The target is a BMC domain-containing protein from Chloroflexota: MKGEQIMARTVGIIESRSLVDLMEATDRASKSADVRFVRYERIGEGRVATVMEGDIANLQIALEAARNGHHENGISTRLLTNVDPGLLGVFGLPGGKPWRW

The starting binder is a nanobody: QVQLQESGGGLVQAGGSLRLSCAASGSISSFEIAGWYRQAPGKLRELVAAIVNDGETYYADSVKGRFTISRDNAKNTVYLQMNSLKAEDTAVYYCNAWRERGRQFVPYWGQGTQVTVSS

Structure prediction before any mutation:
């Protein structure tokens, strides 16, 4: 038994077709609740995404804030609960690959 | 490696103007997006303005019509022209840029420059 506790992660995803709209939505989300920005990435089909982490309640507040801004290109969000530690490297979260970029 | 250096901050009277500069070591045209954030004491950092490499821009509602973001690829510099300054614009302003690497965007930050607007 190692001394480190592996806890399930909750991840918030904000998606848009516009980088500037994504940045605004992410800024609005980050100011609304105690959540942590992880990264931006391209997710295909001309879409870009923000990955955030935090507890479920804070992520729900943050993702609602992201959706409530005025955005010409639309904003969609997803909440992923109980993220498998093996998948954390795909999202760049602790427990996956190192931060090396 | 890319590094960002802000300049142009200082003390200015309300109603005045300042131009912030953010000089990049390396080609600024390789960034997908660049922008300015600001943080006043006791407040959260906020996005002020951003510019994408295709020319699309964003401005926070609090600065629309007063601030203009631009880039000069020949000088590897991003600018924020700040007009009609108000006391609430007092903050440390940070230049920020993102370079696309694979599917992810790699962030770069400057050290910040103080803007103080006196009444």
């Amino acid at each position: 038994m190692k001394g480190e506790q592996i806890m399930a992660r909750t991840v918030g995803i904000i998606e848009s077709r516009s980088l500037v709209d994504l940045m605004e939505a992410t800024d609005r989300a980050s100011k609304s609740a105690d959540v942590r920005f992880v990264r931006y990435e391209r997710i295909g089909e001309g879409r870009v995404a923000t990955v955030m982490e935090g507890d479920i309640a804070n992520l729900q507040i943050a993702l609602e804030a992201a959706r409530n801004g005025h955005h010409e290109n639309g904003i969609s969000t997803r909440l992923l609960t109980n993220v498998d530690p093996g998948l954390l490297g795909v999202f760049g979260l602790p427990g996956g690959k190192p931060w090396r970029w | 490696q890319v590094q960002l250096q802000e300049s142009g901050g200082g003390l200015v009277q309300a109603g005045g103007s300042l131009r912030l500069s953010c000089a990049a070591s390396g080609s600024i045209s390789s960034f997908e997006i660049a922008g300015w954030y600001r943080q006043a004491p006791g407040k959260l950092r906020e996005l002020v303005a951003a510019i994408v490499n295709d020319g699309e821009t964003y401005y926070a509602d609090s600065v629309k019509g007063r601030f203009t973001i631009s880039r000069d690829n020949a000088k590897n510099t991003v600018y924020l022209q700040m007009n009609s300054l108000k006391a609430e614009d007092t903050a440390v302003y940070y230049c920020n840029a993102w370079r696309e690497r694979g599917r992810q965007f790699v962030p770069y930050w400057g050290q910040g420059t103080q803007v103080t607007v006196s009444s």

The site spans target helix residues L19, V20, D21, M23, E24, D27, S30 and K31, strand residues F37, R39, Y40, E41, R42 and V48, and loop residue H70. Numbering runs sequentially along each chain, not by an antibody scheme. All structures and binding effects here are computed, and none is measured.

Each candidate is compared with the template, the best design so far. Swapped residues always belong to the binder, and the partners they touch belong to the target.

Candidate 1 is E56→S/W98→L. In CDR2, E56 hydrogen-bonds to target S18 and rests against V20, while W98 in CDR3 lies on F37 and Y40. The pair is predicted to improve binding and becomes the template. S56 makes no lasting contact, and binder E32 loses its salt bridge to R42, but L98 reaches L19, M23 and Y40. Leucine may fit this hydrophobic patch better, although neither swap is tested alone.

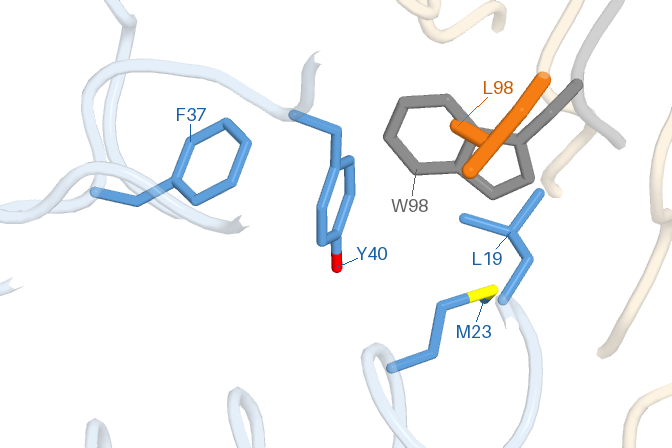
W98→L with target L19, M23, F37 and Y40; the old side chain is gray, the new one orange and the target blue. Throughout, dashed lines are the polar contacts of just the one model drawn; the discussion ignores those that don't recur across predictions.

Candidate 2 is V52→S/P107→Q. V52 in CDR2 sits against target V20, and P107 in CDR3 has no regular partner. This design is predicted to bind better, so both swaps stay. S52 only grazes V20, whereas Q107 lies against F37 and Y40. Reaching those rings may offset the contacts lost between binder Y58 and V20 and between binder L98 and M23.

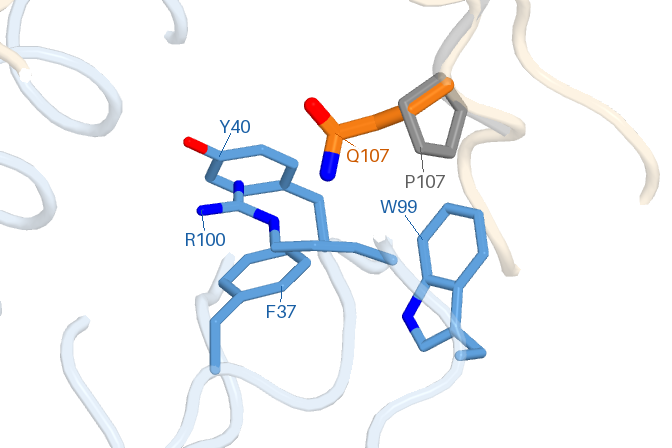
P107→Q with target F37, Y40, W99 and R100.

Candidate 3, Y58→R/Q107→P, replaces a CDR2 tyrosine touching target E24 and the glutamine on F37 and Y40. It is predicted to impair binding and is dropped. R58 gains a salt bridge to D21, a hydrogen bond to H71 and contact with V20, but P107 leaves the rings. That loss may outweigh the new bonds.

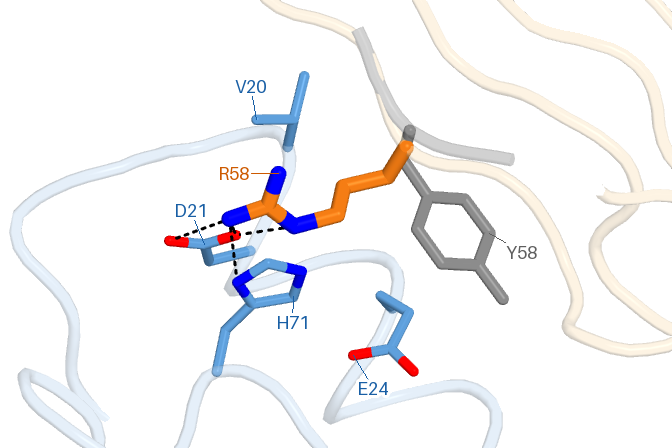
Y58→R with target V20, D21, E24 and H71.

Candidate 4 is E32→D/I33→A/Y58→A. In CDR1, E32 now just brushes target L19 and R42, and I33 covers L19, V20 and M23. Y58 touches E24. The combination is predicted to be beneficial and becomes the template. D32 stays marginal, A33 keeps L19, and A58 meets V20. Binder A50 gains V20 and M23, and L98 regains M23, although binder Y37, L44 and Q107 each lose a partner. Smaller side chains may together let the target helix settle closer.

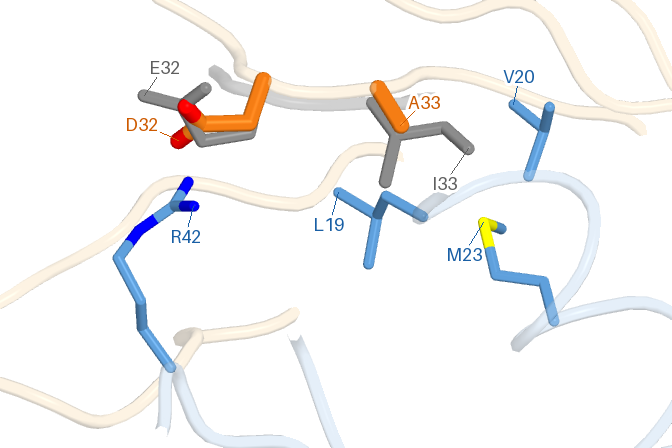
I33→A/E32→D with target L19, V20, M23 and R42.

Candidate 5 is D32→N/S56→R/Q104→V. D32 skims target L19 and R42, S56 skims V20, and Q104 in CDR3 leans on R39. The swaps are predicted to be neutral, and the template stands. N32 remains peripheral and V104 keeps R39. R56 adds a hydrogen bond to N73, perhaps too exposed to water to help.

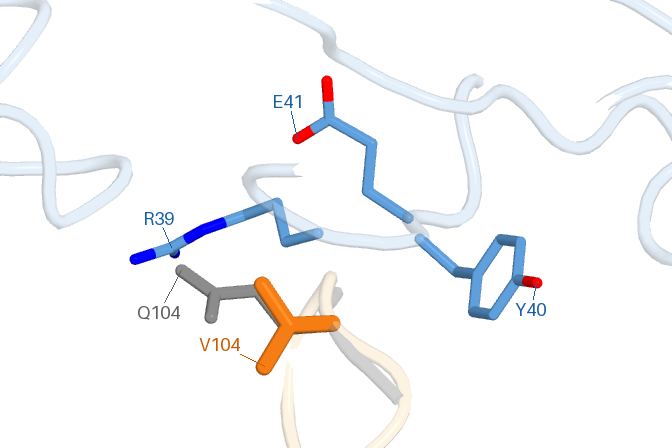
Q104→V with target R39, Y40 and E41.

Candidate 6, Q104→V/Q107→E, changes the glutamines touching target R39 and Y40, respectively. Predicted binding is about the same, so neither swap is kept. V104 holds R39, and E107 touches F37 as well as Y40. Neither contact seems to need an amide.

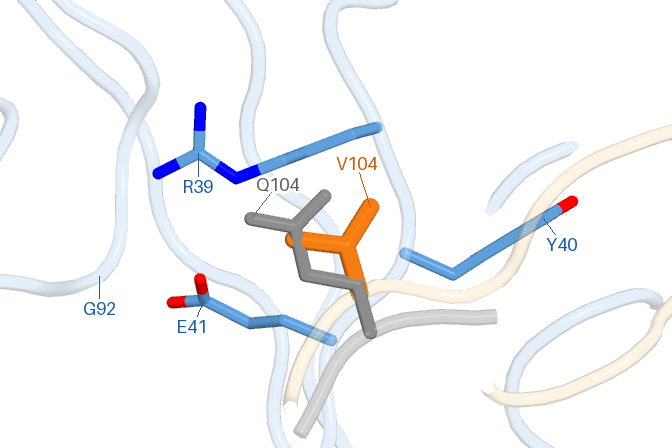
Q104→V with target R39, Y40, E41 and G92.

Candidate 7 is S52→L/R103→K. S52 hardly reaches target V20, and R103 in CDR3 makes a backbone-to-backbone hydrogen bond with R42. The design is predicted to bind far worse and is discarded. Yet L52 lies on L19 and V20, and K103 preserves the backbone bond. These contacts do not explain the drop.

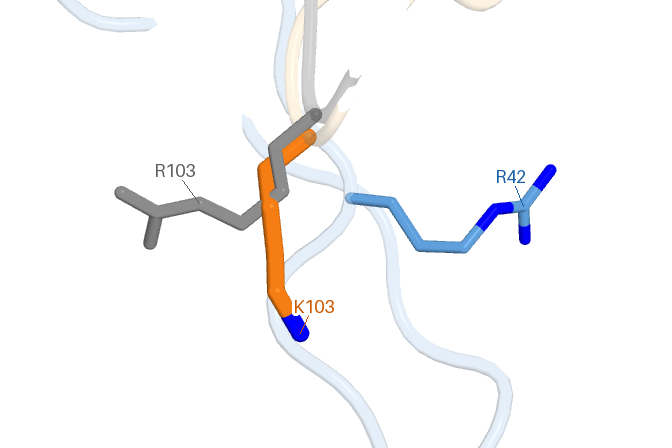
R103→K with target R42.

Candidate 8 is T57→I/F105→M. T57 in CDR2 grazes target V20 and D21. F105 in CDR3 nestles among L19, Y40, E41, R42 and V48, with its backbone bonded to that of Y40. The pair is predicted to be deleterious and is not kept. I57 stays marginal, while M105 retains the bond but loses L19 and V48. A flexible methionine probably fills this space less well than a ring.

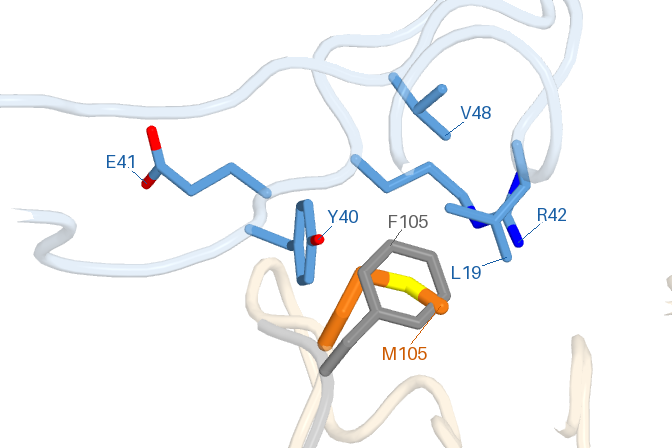
F105→M with target L19, Y40, E41, R42 and V48.

Candidate 9, D32→F/Y59→M, alters two light contacts, D32 with target L19 and R42, and Y59 in CDR2 with E24. It is predicted to impair binding greatly and is set aside. Both new residues touch just as lightly, and binder Q107 even regains F37, so the interface offers no clear cause.

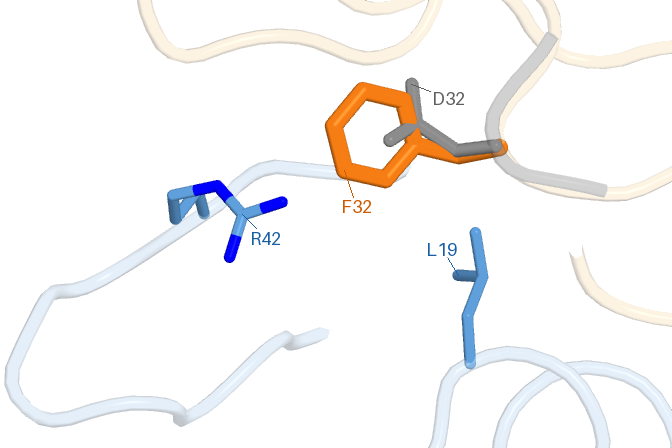
D32→F with target L19 and R42.

Candidate 10 is D32→N/Q104→G, again replacing the residue near target L19 and R42 and the one on R39. It is predicted to leave binding essentially unchanged, and the template stays. N32 behaves like aspartate. G104 gives up R39 and brushes Y40 and E41, while binder F105 loses its backbone bond to Y40. Neither lost contact appears essential here.

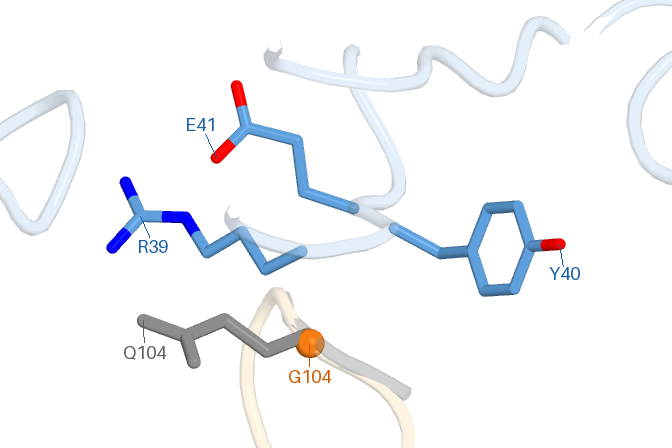
Q104→G with target R39, Y40 and E41.

Candidate 11 is A33→W/R103→Y. A33 touches target L19, and R103 pairs with the R42 backbone. This variant is predicted to bind much worse and is dropped. It has no reliable modelled placement, so new contacts cannot be read. Tryptophan may be too large beside the helix, but the tyrosine could also contribute.

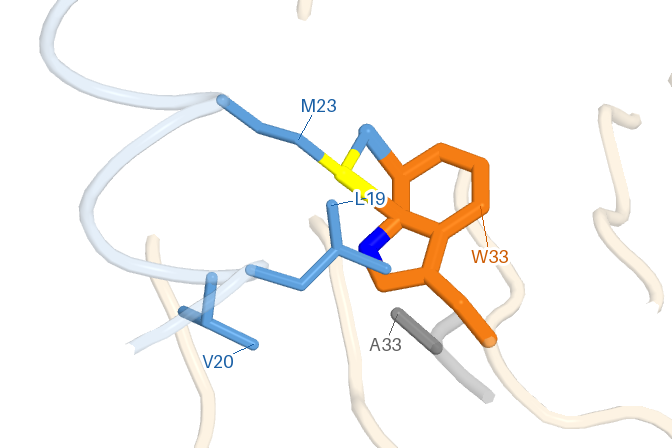
A33→W with target L19, V20 and M23.

Candidate 12 is E100→Q/F105→Y. E100 in CDR3 forms a salt bridge with target R42, and F105 fills the space between L19, V48 and the Y40 to R42 strand. The result is predicted to be neutral and is not adopted. Q100 still lies against R42 without the bridge, and Y105 keeps all of phenylalanine's contacts. The charge seems dispensable, and either ring appears to fit.

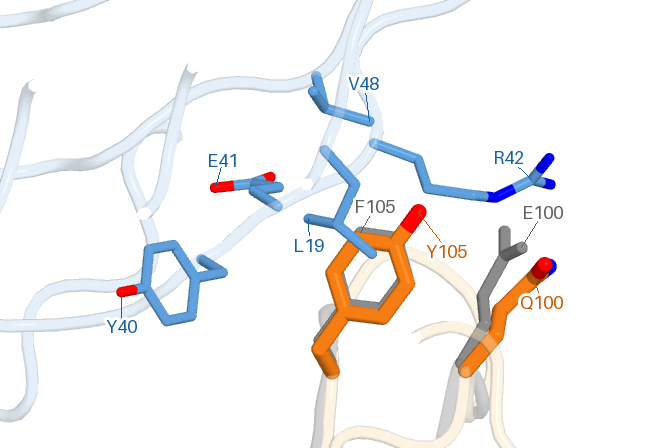
F105→Y/E100→Q with target L19, Y40, E41, R42 and V48.

Candidate 13, R101→V/Q104→V, changes a CDR3 arginine with no consistent partner and the glutamine on target R39. Little change in binding is predicted, and the template remains. V101 is also unengaged and V104 again holds R39, which probably explains the tolerance.

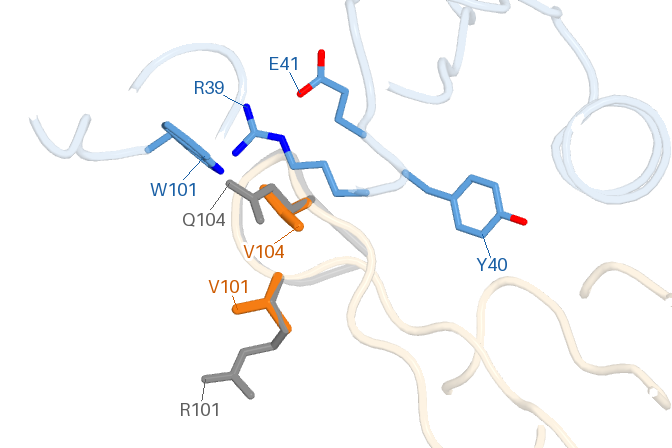
Q104→V/R101→V with target R39, Y40, E41 and W101.

Candidate 14 is L98→R/F105→Y. L98 touches target L19, M23 and Y40, and F105 spans L19, V48 and the strand. The pair is predicted to be strongly deleterious and is discarded. R98 keeps M23 and hydrogen-bonds to Y40 but loses L19, and Y105 retains only Y40. Because Y105 is tolerated in candidate 12, the likelier cause is arginine bringing charge into a hydrophobic patch.

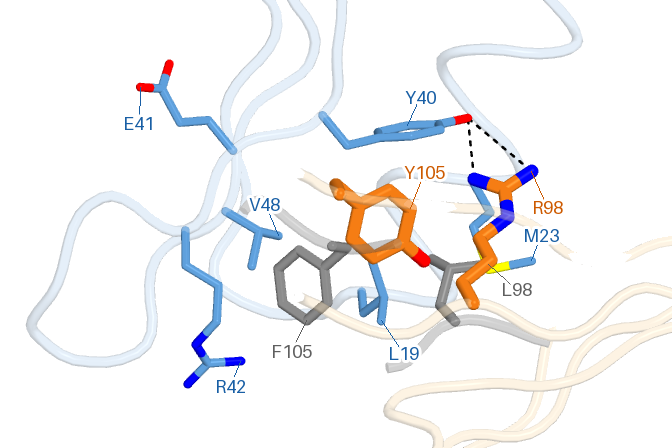
F105→Y/L98→R with target L19, M23, Y40, E41, R42 and V48.

Candidate 15 is S52→D/T57→I. Both old residues lightly touch target V20, and T57 also grazes D21. The design is predicted to bind about as well as the template, which stays. D52 rests on V20, and I57 remains marginal. Tolerance of I57 here points toward M105 as the problem in candidate 8.

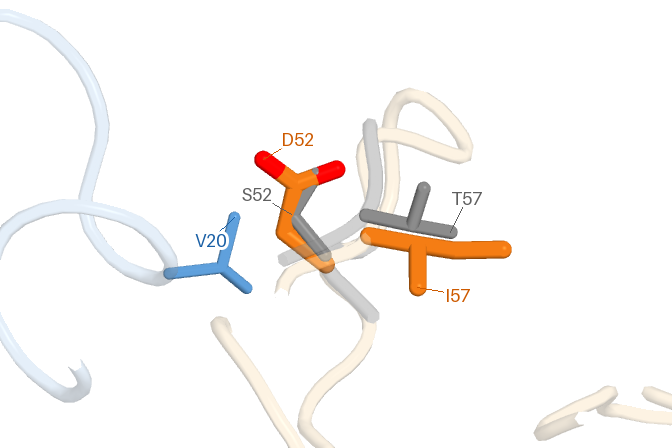
S52→D/T57→I with target V20.

Candidate 16 is A50→R/Y59→W/F105→R. A50 in CDR2 sits against target V20 and M23, Y59 brushes E24, and F105 occupies its niche beside L19 and V48. The swaps are predicted to impair binding severely and are dropped. No dependable binding arrangement emerges. Arginine plausibly suits neither hydrophobic spot, though the three effects cannot be separated.

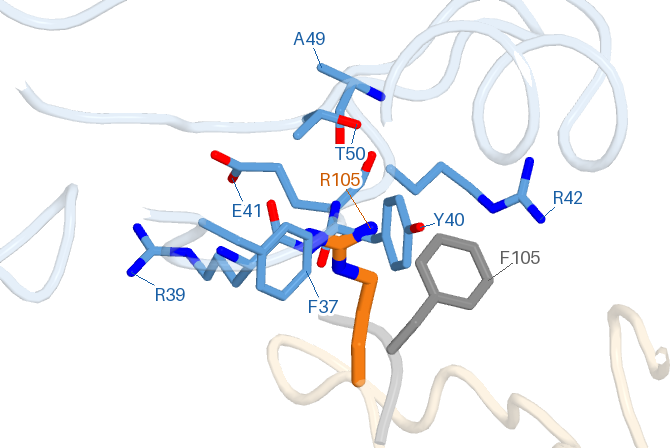
F105→R, laid onto the template's pose, with target F37, R39, Y40, E41, R42, A49 and T50.

Candidate 17 is A58→K/R103→N/Q107→I. A58 touches target V20, R103 bonds to the R42 backbone, and Q107 lies on Y40. The set is predicted to be neutral and is not carried forward. K58 keeps V20 and adds contact with E24, a salt bridge to D21 and a hydrogen bond to H70. N103 preserves the backbone bond, and I107 touches F37 and Y40. The new polar bonds may only repay the cost of shedding water.

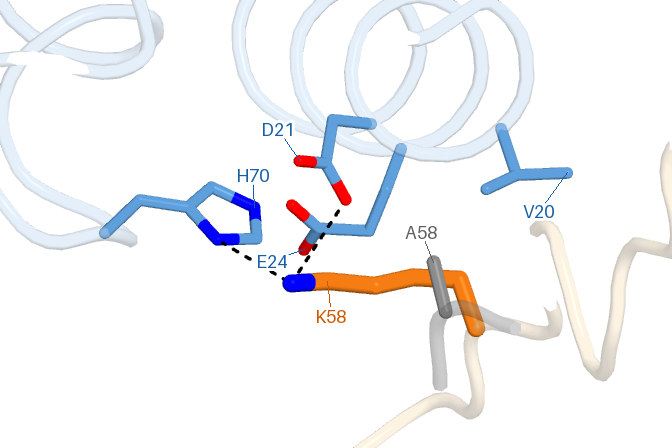
A58→K with target V20, D21, E24 and H70.

Candidate 18 is A50→W/E100→Y/Q104→R. A50 meets target V20 and M23, E100 bridges to R42, and Q104 leans on R39. It is predicted to bind far worse and is discarded. The complex is too uncertain to assign contacts. As in candidate 16, bulk at position 50 may crowd the helix, although the other swaps could share the blame.

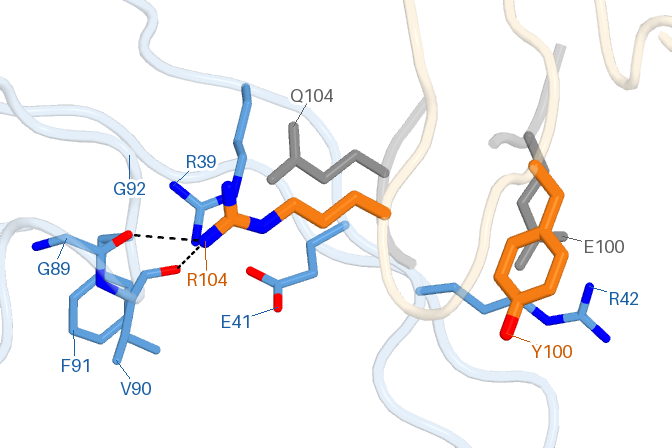
Q104→R/E100→Y with target R39, E41, R42, G89, V90, F91 and G92.

Candidate 19, S52→H/Q107→N, replaces the serine grazing target V20 and the glutamine on Y40. It is predicted to make little difference to binding, and the template holds. H52 reaches L19, while N107 only skims F37 and Y40. Close contact at 107 may therefore be optional, and since histidine is tolerated at 52, size alone is unlikely to explain candidate 7.

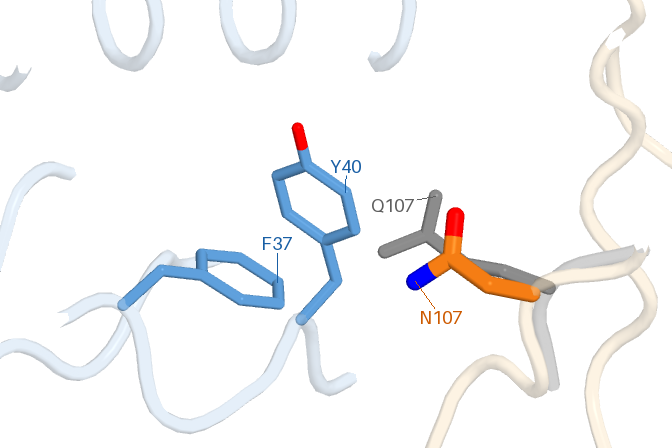
Q107→N with target F37 and Y40.

The best design overall is candidate 4, which carries E32→D/I33→A/V52→S/E56→S/Y58→A/W98→L/P107→Q. It is predicted, with a confidently modelled interface, to bind far better than the starting nanobody.

Its sequence is: QVQLQESGGGLVQAGGSLRLSCAASGSISSFDAAGWYRQAPGKLRELVAAISNDGSTAYADSVKGRFTISRDNAKNTVYLQMNSLKAEDTAVYYCNALRERGRQFVQYWGQGTQVTVSS

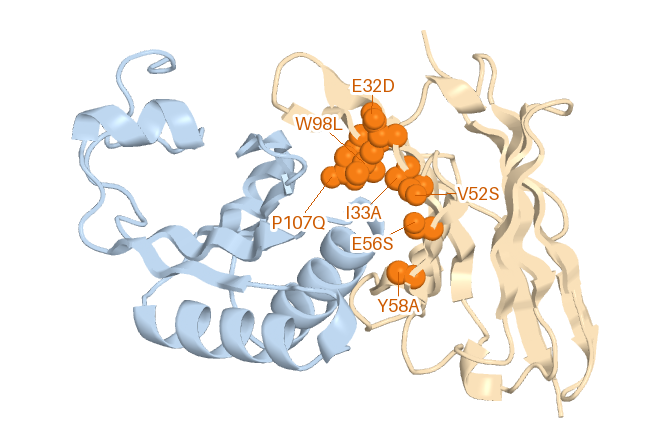
The final complex, with the target pale blue, the binder pale orange and side chains that differ from the start as orange spheres.

The predictions favor a binder that closely covers the target's hydrophobic L19, V20, M23 and Y40. That means small residues such as alanine at binder positions 33 and 50, leucine at 98, and phenylalanine or tyrosine at 105, reaching L19 and V48. In the framework, binder L47 lies along target M23, E24 and D27, and E46 forms a salt bridge with K31, though neither is varied.

Around that core the predictions are more permissive. Binder 103 bonds to target R42 through its backbone, 104 accepts glutamine, valine or glycine, and 107 accepts several side chains near Y40, with proline seemingly less suitable. Alanine suffices at 58, and extra polar bonds from 56 or 58 bring no predicted gain. The predictions disfavor designs with bulk at 33 or 50, arginine at 98, or no aromatic ring at 105, with the caution that every such swap is tested alongside others.